Designing a nanobody against a CdiI immunity protein

The target is a CdiI immunity protein domain-containing protein from Burkholderiaceae.

Target sequence: MLPDRYPRMYEIFGAYLNQDYDLWGTTIPQIVCCYKEDSPREYHRELIDEIDQFMSEHPTDLDSAFEIEYDTGFSPTLWGYTTASFFEELKRLLRD

Starting nanobody, numbered sequentially rather than by an antibody scheme: EVQLVESGGGVVQPGGSLRLSCAASGFKIRFSRMSWVRQAPGKGPEWVSSIELFGGKTLYADSVKGRFTISRDNSKNTLYLQMNSLRPEDTALYYCAKEHPFRGEIIYSSQGTLVTVSS

Predicted structure:
Amino acid sequence: MLPDRYPRMYEIFGAYLNQDYDLWGTTIPQIVCCYKEDSPREYHRELIDEIDQFMSEHPTDLDSAFEIEYDTGFSPTLWGYTTASFFEELKRLLRD
Amino acid sequence: EVQLVESGGGVVQPGGSLRLSCAASGFKIRFSRMSWVRQAPGKGPEWVSSIELFGGKTLYADSVKGRFTISRDNSKNTLYLQMNSLRPEDTALYYCAKEHPFRGEIIYSSQGTLVTVSS
């Protein structure tokens, strides 16, 4: 099932990167900082790996695949990103 | 806007059954750990049951295992608690909650529906 393949992605988009994002912050780095503070450290690496796997499975349909799967009220384009550039920024923030 | 609205409480005799419903709006329950919590008169809140993402793993307090069943219908965005073999000690205000994935904290909760088990 999808939660078994991408549990870390479901956690961050379900609780942080959604329509209630302002509970955590007003910028992507602020929101991700809250996720990192709350989650086990090993989950950050697992999330990076899940993002890489999701991107590799959707080389030409990344935008639509993300929108279909993670319809949480969060849209990278409304924050000035493509889906790909958002995922790269998210991975960068997770590695810090 | 997030809302959780529950229903299905009432008065029932010992050994009876009730089914609670909790309709969510403003978020999708498939992306959330959802739980039922109860509070008996004069006592603190007691965790009853939780369900993981996409109808995944279910967890139960020892006091309700084998009698209560948590479930959800993602297409209706609704959480359920089937309560069988009810006992007087199950009398409580029952409410549903969206949990934080890591802290074991409630982010949002419903107002609650009263379940009374008495002869």
């Amino acid at each position: 099932m999808l939660p078994d393949r991408y549990p870390r992605m479901y956690e961050i988009f379900g609780a942080y990167l959604n329509q209630d994002y302002d509970l955590w912050g007003t910028t992507i780095p602020q929101i991700v900082c809250c996720y990192k503070e709350d989650s086990p450290r090993e989950y950050h690496r697992e999330l990076i790996d899940e993002i890489d796997q999701f991107m590799s499975e959707h080389p030409t349909d990344l935008d639509s695949a993300f929108e279909i799967e993670y319809d949480t009220g969060f849209s990278p384009t409304l924050w000035g990103y493509t889906t790909a550039s958002f995922f790269e920024e998210l991975k960068r923030l997770l590695r810090d | 806007e997030v809302q959780l609205v529950e229903s299905g409480g009432g008065v029932v005799q010992p050994g009876g059954s009730l089914r609670l419903s909790c309709a969510a709006s403003g978020f999708k329950i498939r992306f959330s750990r959802m739980s039922w919590v109860r509070q008996a008169p004069g006592k603190g809140p007691e965790w009853v049951s939780s369900i993981e993402l996409f109808g995944g793993k279910t967890l139960y307090a020892d006091s309700v295992k084998g009698r209560f069943t948590i479930s959800r219908d993602n297409s209706k965005n609704t959480l359920y608690l089937q309560m069988n073999s009810l006992r007087p000690e199950d009398t409580a205000l029952y409410y549903c909650a969206k949990e934080h994935p890591f802290r074991g904290e409630i982010i949002y909760s419903s107002q609650g529906t009263l379940v009374t088990v008495s002869s």

Structures and binding changes alike are computed predictions, not laboratory measurements.

Problem 1. Determine whether the H100N variant retains, exceeds or falls short of the starting design's predicted binding.

Solution. It exceeds it and becomes the working design. The starting nanobody cannot be placed reliably on the target, whereas the variant docks with its Asn100 hydrogen-bonded to target Tyr16. A small amide suits that role, but without an earlier pose to compare, the cause of the gain is uncertain.

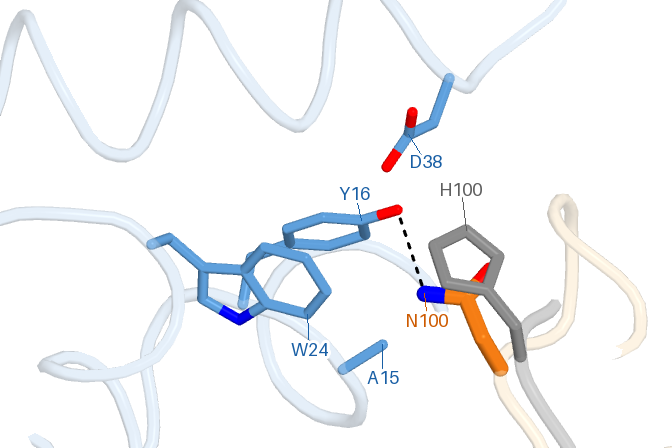
H100N near target Ala15, Tyr16, Trp24 and Asp38, with the old side chain gray, the new one orange and target residues blue. Each close-up shows one of several predicted models, with close polar atoms joined by dashes; a bond that most other predictions lack is treated as absent in the text.

Problem 2. Explain briefly how R33N with Y108K changes binding.

Solution. The pair boosts predicted binding and is kept. Binder position 33 makes no steady contact before or after. Binder Tyr108 packs against and hydrogen-bonds to target Asp20, while Lys108 forms a salt bridge with it. The binder's Glu1 and Val2 also engage target Gln19 and Asp20, though other contacts go. Charge pairing plausibly helps, but neither mutation is tested alone.

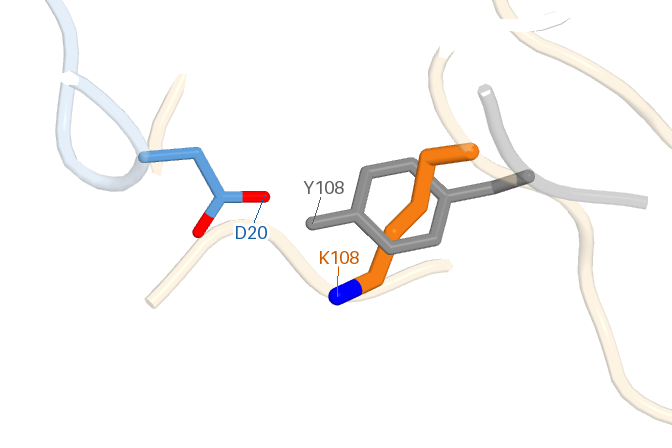
Y108K beside target Asp20.

Problem 3. Should F27M be avoided?

Solution. Not necessarily; it is predicted to be about neutral. Binder Phe27 only grazes target Gly14, Asn18 and Thr72, and methionine just brushes Thr72, so there is probably little to lose. The working design keeps Phe27.

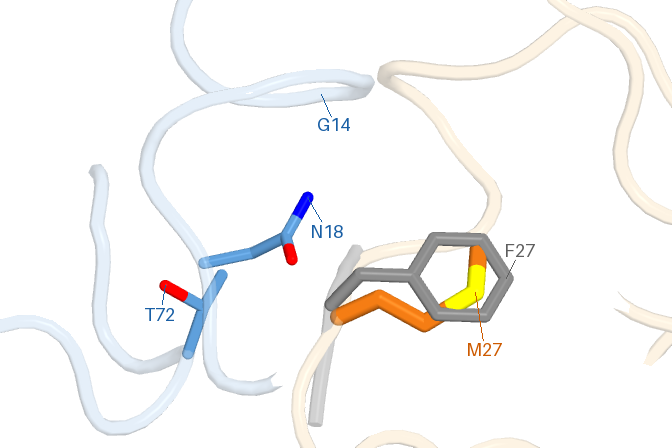
F27M near target Gly14, Asn18 and Thr72.

Problem 4. Weaker or stronger: the binder with G26T, F102L and I107R?

Solution. Far weaker in the prediction, so none is kept. In the working design, Gly26 makes a backbone-to-backbone hydrogen bond with target Gln19, Ile107 rests on target Ala15, and Phe102 sits in a pocket formed by target Glu11, Tyr16, Tyr35, Asp38, Ser39, Pro40 and Tyr43. The variant has no dependable placement, and this trial cannot apportion the blame.

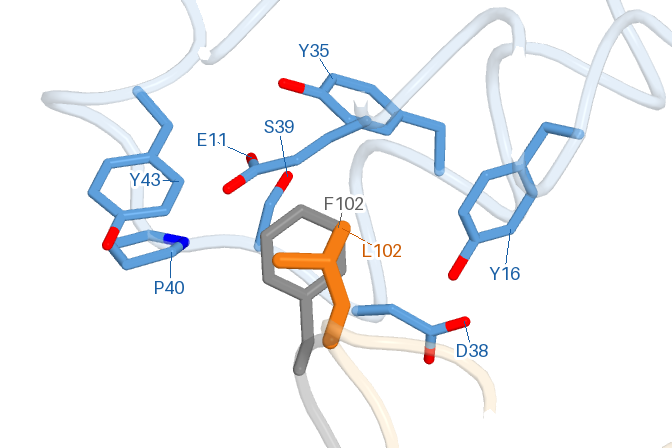
F102L among target Tyr16, Tyr35, Pro40 and Tyr43.

Problem 5. Does the E105D variant retain, exceed or fall short of the working design's predicted binding?

Solution. It exceeds it, and Asp105 is carried forward. Neither acidic side chain touches the target steadily, so direct contacts do not explain the gain. Elsewhere, binder Phe54 and Ile107 now meet target Tyr10 and Trp24 respectively, which may reflect an indirect adjustment of the fit.

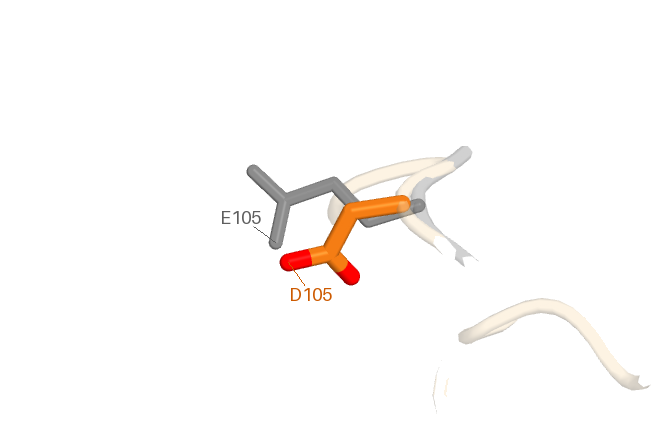
E105D, with no target residue close enough to draw.

Problem 6. Explain how K28H changes binding.

Solution. It erodes predicted binding, so Lys28 stays. The binder's lysine hydrogen-bonds to the backbone of target Ile68 and Glu69, while histidine gives up those bonds and leans on target Thr72. A long, flexible, positively charged side chain probably suits this acidic stretch better than a short ring.

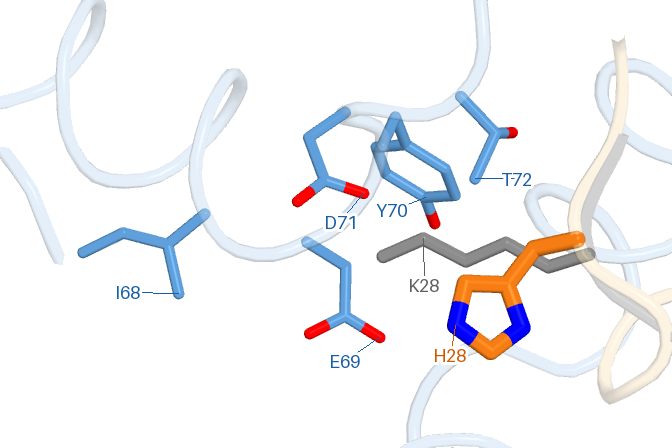
K28H beside target Ile68 through Thr72.

Problem 7. Should F102I be avoided?

Solution. Yes, predicted binding drops sharply, and the binder keeps Phe102. Isoleucine still occupies the pocket but no longer reaches target Tyr16 or Pro40. Since this mutation comes alone, it suggests that being hydrophobic is not enough: the tyrosine-lined pocket seems to need a broad, flat ring.

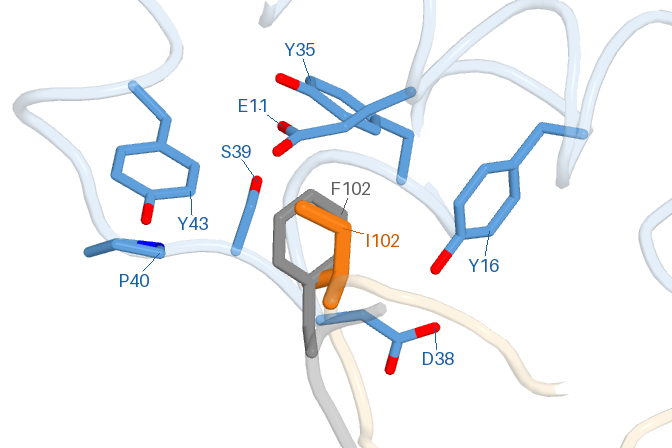
F102I among target Tyr16, Tyr35, Pro40 and Tyr43.

Problem 8. Weaker or stronger: the binder with N100H?

Solution. Neither; predicted binding is about the same, and Asn100 stays. Histidine also hydrogen-bonds to target Tyr16 and adds a bond to target Asp38, while binder Phe102 loses touch with Tyr16 and other packing goes. These changes may cancel out. The advantage of asparagine in the first trial apparently depends on the surrounding sequence.

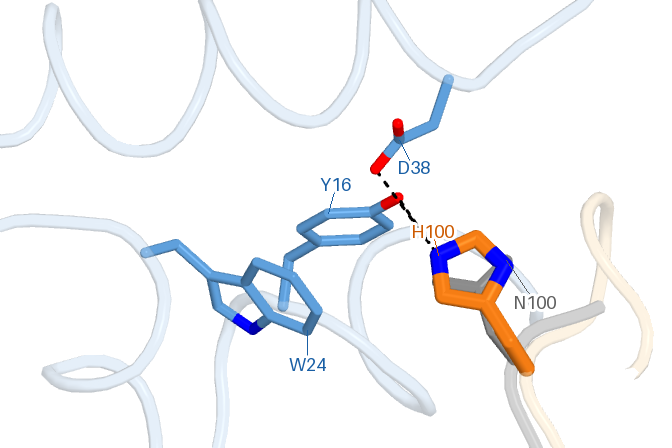
N100H near target Tyr16, Trp24 and Asp38.

Problem 9. Determine whether the variant with S32A, F54E and I107L retains, exceeds or falls short of the working design's predicted binding.

Solution. It exceeds it, and all three are kept. Binder position 32 loses a faint contact with target Gly14, and Leu107 covers target Ala15 and Trp24 as isoleucine does. Binder Glu54 keeps phenylalanine's contacts with target Asp4 and Tyr10, loses Pro7 and Glu11, and brings a negative charge close to Asp4, which is normally unfavorable. The contacts do not explain the gain, and no single mutation can be credited.

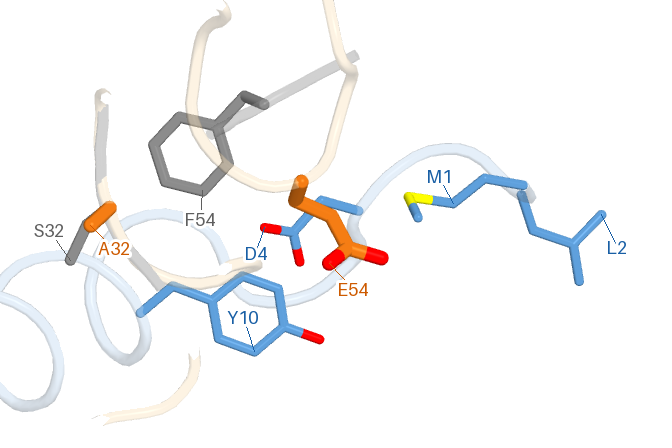
F54E and S32A, with the old binder laid onto the new pose and target Met1, Leu2, Asp4 and Tyr10 drawn.

Problem 10. How do R30Y and F31I together change binding?

Solution. They erode predicted binding and are dropped. Binder Arg30 forms a salt bridge with target Glu69, whereas tyrosine bonds to that residue's backbone and touches target Tyr10. Binder Phe31 nestles against target Tyr10, Phe13 and Tyr70, whereas isoleucine meets only Tyr10 and Gly14. The lost charge pair, the reduced aromatic packing or both could be responsible.

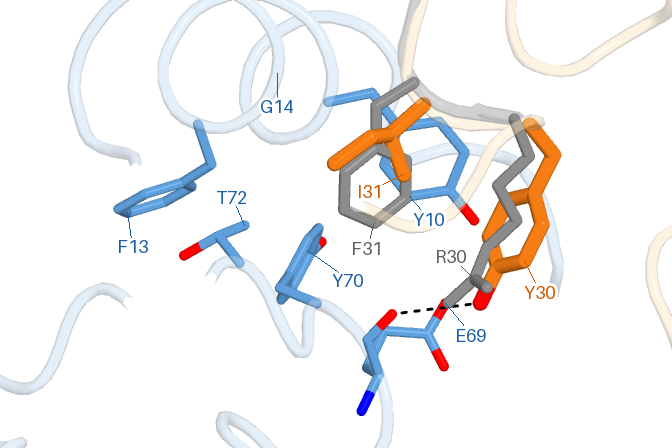
R30Y and F31I near target Tyr10, Phe13, Glu69 and Tyr70.

Problem 11. Should L107V be avoided?

Solution. Yes, modelled binding drops, so Leu107 stays. The binder's leucine lies against target Ala15 and Trp24, but valine makes no lasting contact. One carbon smaller than leucine or isoleucine, it is probably too short to reach this hydrophobic patch.

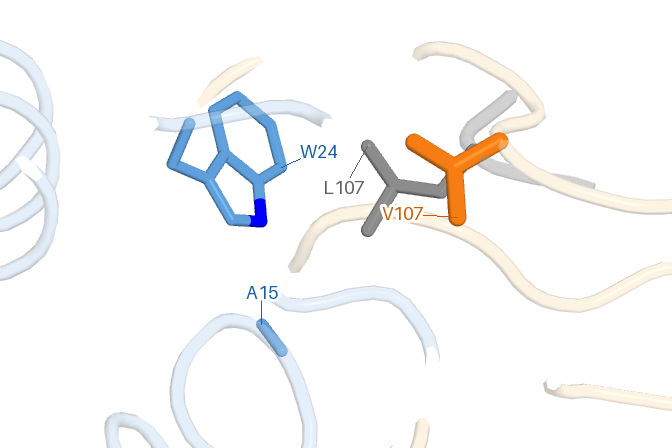
L107V near target Ala15 and Trp24.

Problem 12. Weaker or stronger: the binder with F102S?

Solution. Far weaker, as computed, and the working design is unchanged. With serine replacing the pocket-filling Phe102, the nanobody has no reliable position on the target. A small polar side chain would presumably leave most of the pocket empty.

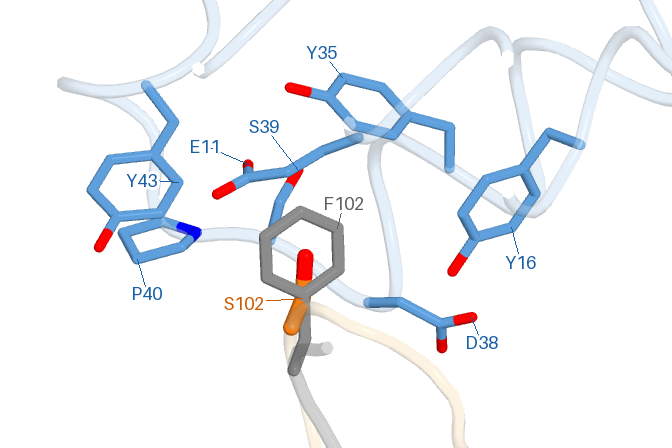
F102S with target Tyr16, Tyr35, Pro40 and Tyr43.

Problem 13. Does the variant with E54F and F102V retain, exceed or fall short of the working design's predicted binding?

Solution. It falls far short and is set aside. Binder Phe54 removes the like charge near target Asp4 and touches target Pro3, Pro7 and Tyr10. Binder Val102, however, keeps only target Glu11, Asp38 and Ser39, losing the pocket's tyrosines and proline. Given the single mutations at 102, valine is the likelier cause, though it is not isolated here.

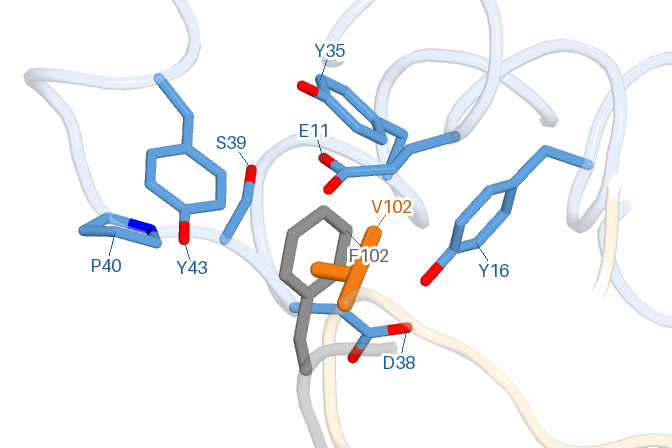
F102V among target Glu11, Tyr35, Asp38, Ser39 and Tyr43.

Problem 14. Explain briefly how K28N, F31L and F102H together change binding.

Solution. They severely erode predicted binding, and none is kept. Binder Lys28 by now rests against target Glu69 and Thr72, while asparagine only skims Asp71 and Thr72. Binder Leu31 retains phenylalanine's aromatic partners and adds target Gly14. Binder His102, like isoleucine, misses target Tyr16 and Pro40. Its smaller, more polar ring may fit poorly, but the other mutations could share the blame.

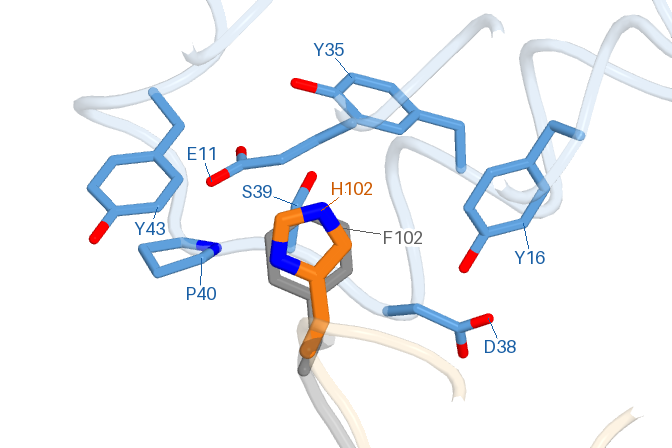
F102H among target Tyr16, Tyr35, Pro40 and Tyr43.

Problem 15. Should G26N be avoided?

Solution. Yes, computed binding drops steeply, so Gly26 stays. The binder's asparagine touches target Gln19 but loses glycine's backbone hydrogen bond to it. Having no side chain, glycine may allow a close approach or backbone shape that this bond requires.

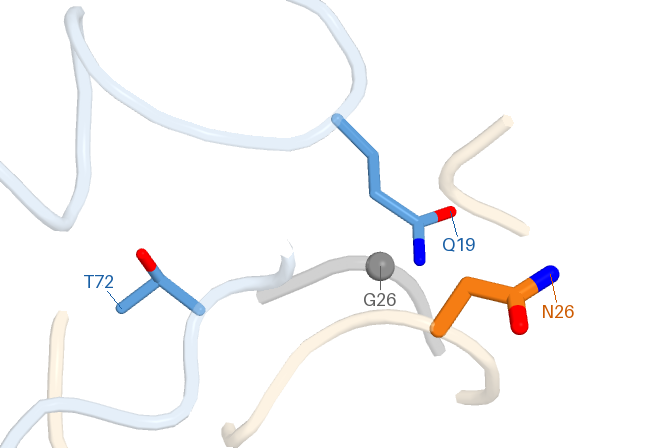
G26N near target Gln19 and Thr72.

Problem 16. Weaker or stronger: the binder with G26L?

Solution. Much weaker in the prediction, and it is not kept. Leucine only grazes target Gln19 and Thr72, and the backbone bonds to Gln19 from binder positions 26 and 1 both disappear. Polar and nonpolar replacements fare similarly, suggesting that the trouble is adding a side chain of this size here, whatever its chemistry.

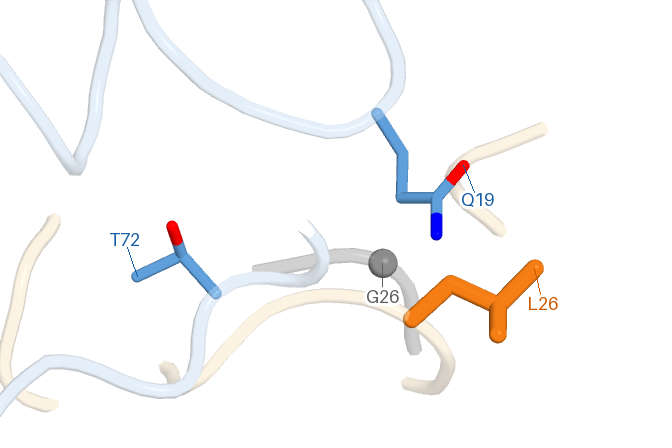
G26L near target Gln19 and Thr72.

The best design overall carries S32A, R33N, F54E, H100N, E105D, I107L and Y108K. It has a confidently modelled interface and is predicted to bind far better than the start.

Final sequence: EVQLVESGGGVVQPGGSLRLSCAASGFKIRFANMSWVRQAPGKGPEWVSSIELEGGKTLYADSVKGRFTISRDNSKNTLYLQMNSLRPEDTALYYCAKENPFRGDILKSSQGTLVTVSS

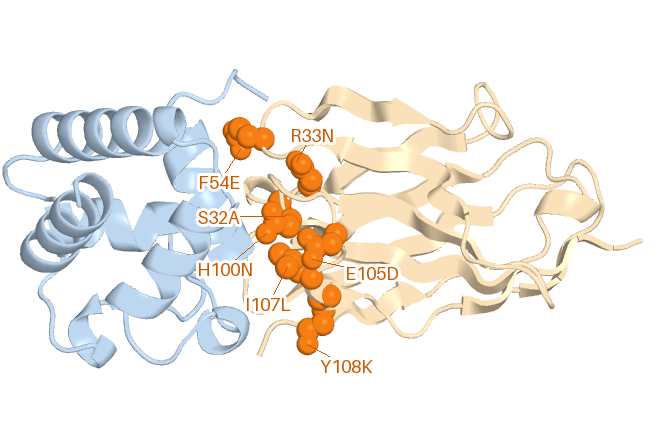
The final complex, with the target pale blue, the binder pale orange and side chains that differ from the start as orange spheres.

The predictions most strongly favor two binder residues: phenylalanine at 102, filling the pocket lined by target Tyr16, Tyr35 and Tyr43, and glycine at 26, pairing with the backbone of target Gln19. They also favor a hydrophobic side chain at 107 long enough to reach target Ala15 and Trp24, and lysine over histidine at 28. At 100, either asparagine or histidine can hydrogen-bond to target Tyr16 in the improved background.

With less certainty, because the mutations come in groups, they favor binder Lys108 and Arg30 opposite target Asp20 and Glu69, and binder Phe31 against target Tyr10, Phe13 and Tyr70. They argue against smaller or more polar residues at 102, replacing the glycine at 26, and shortening the side chain at 107.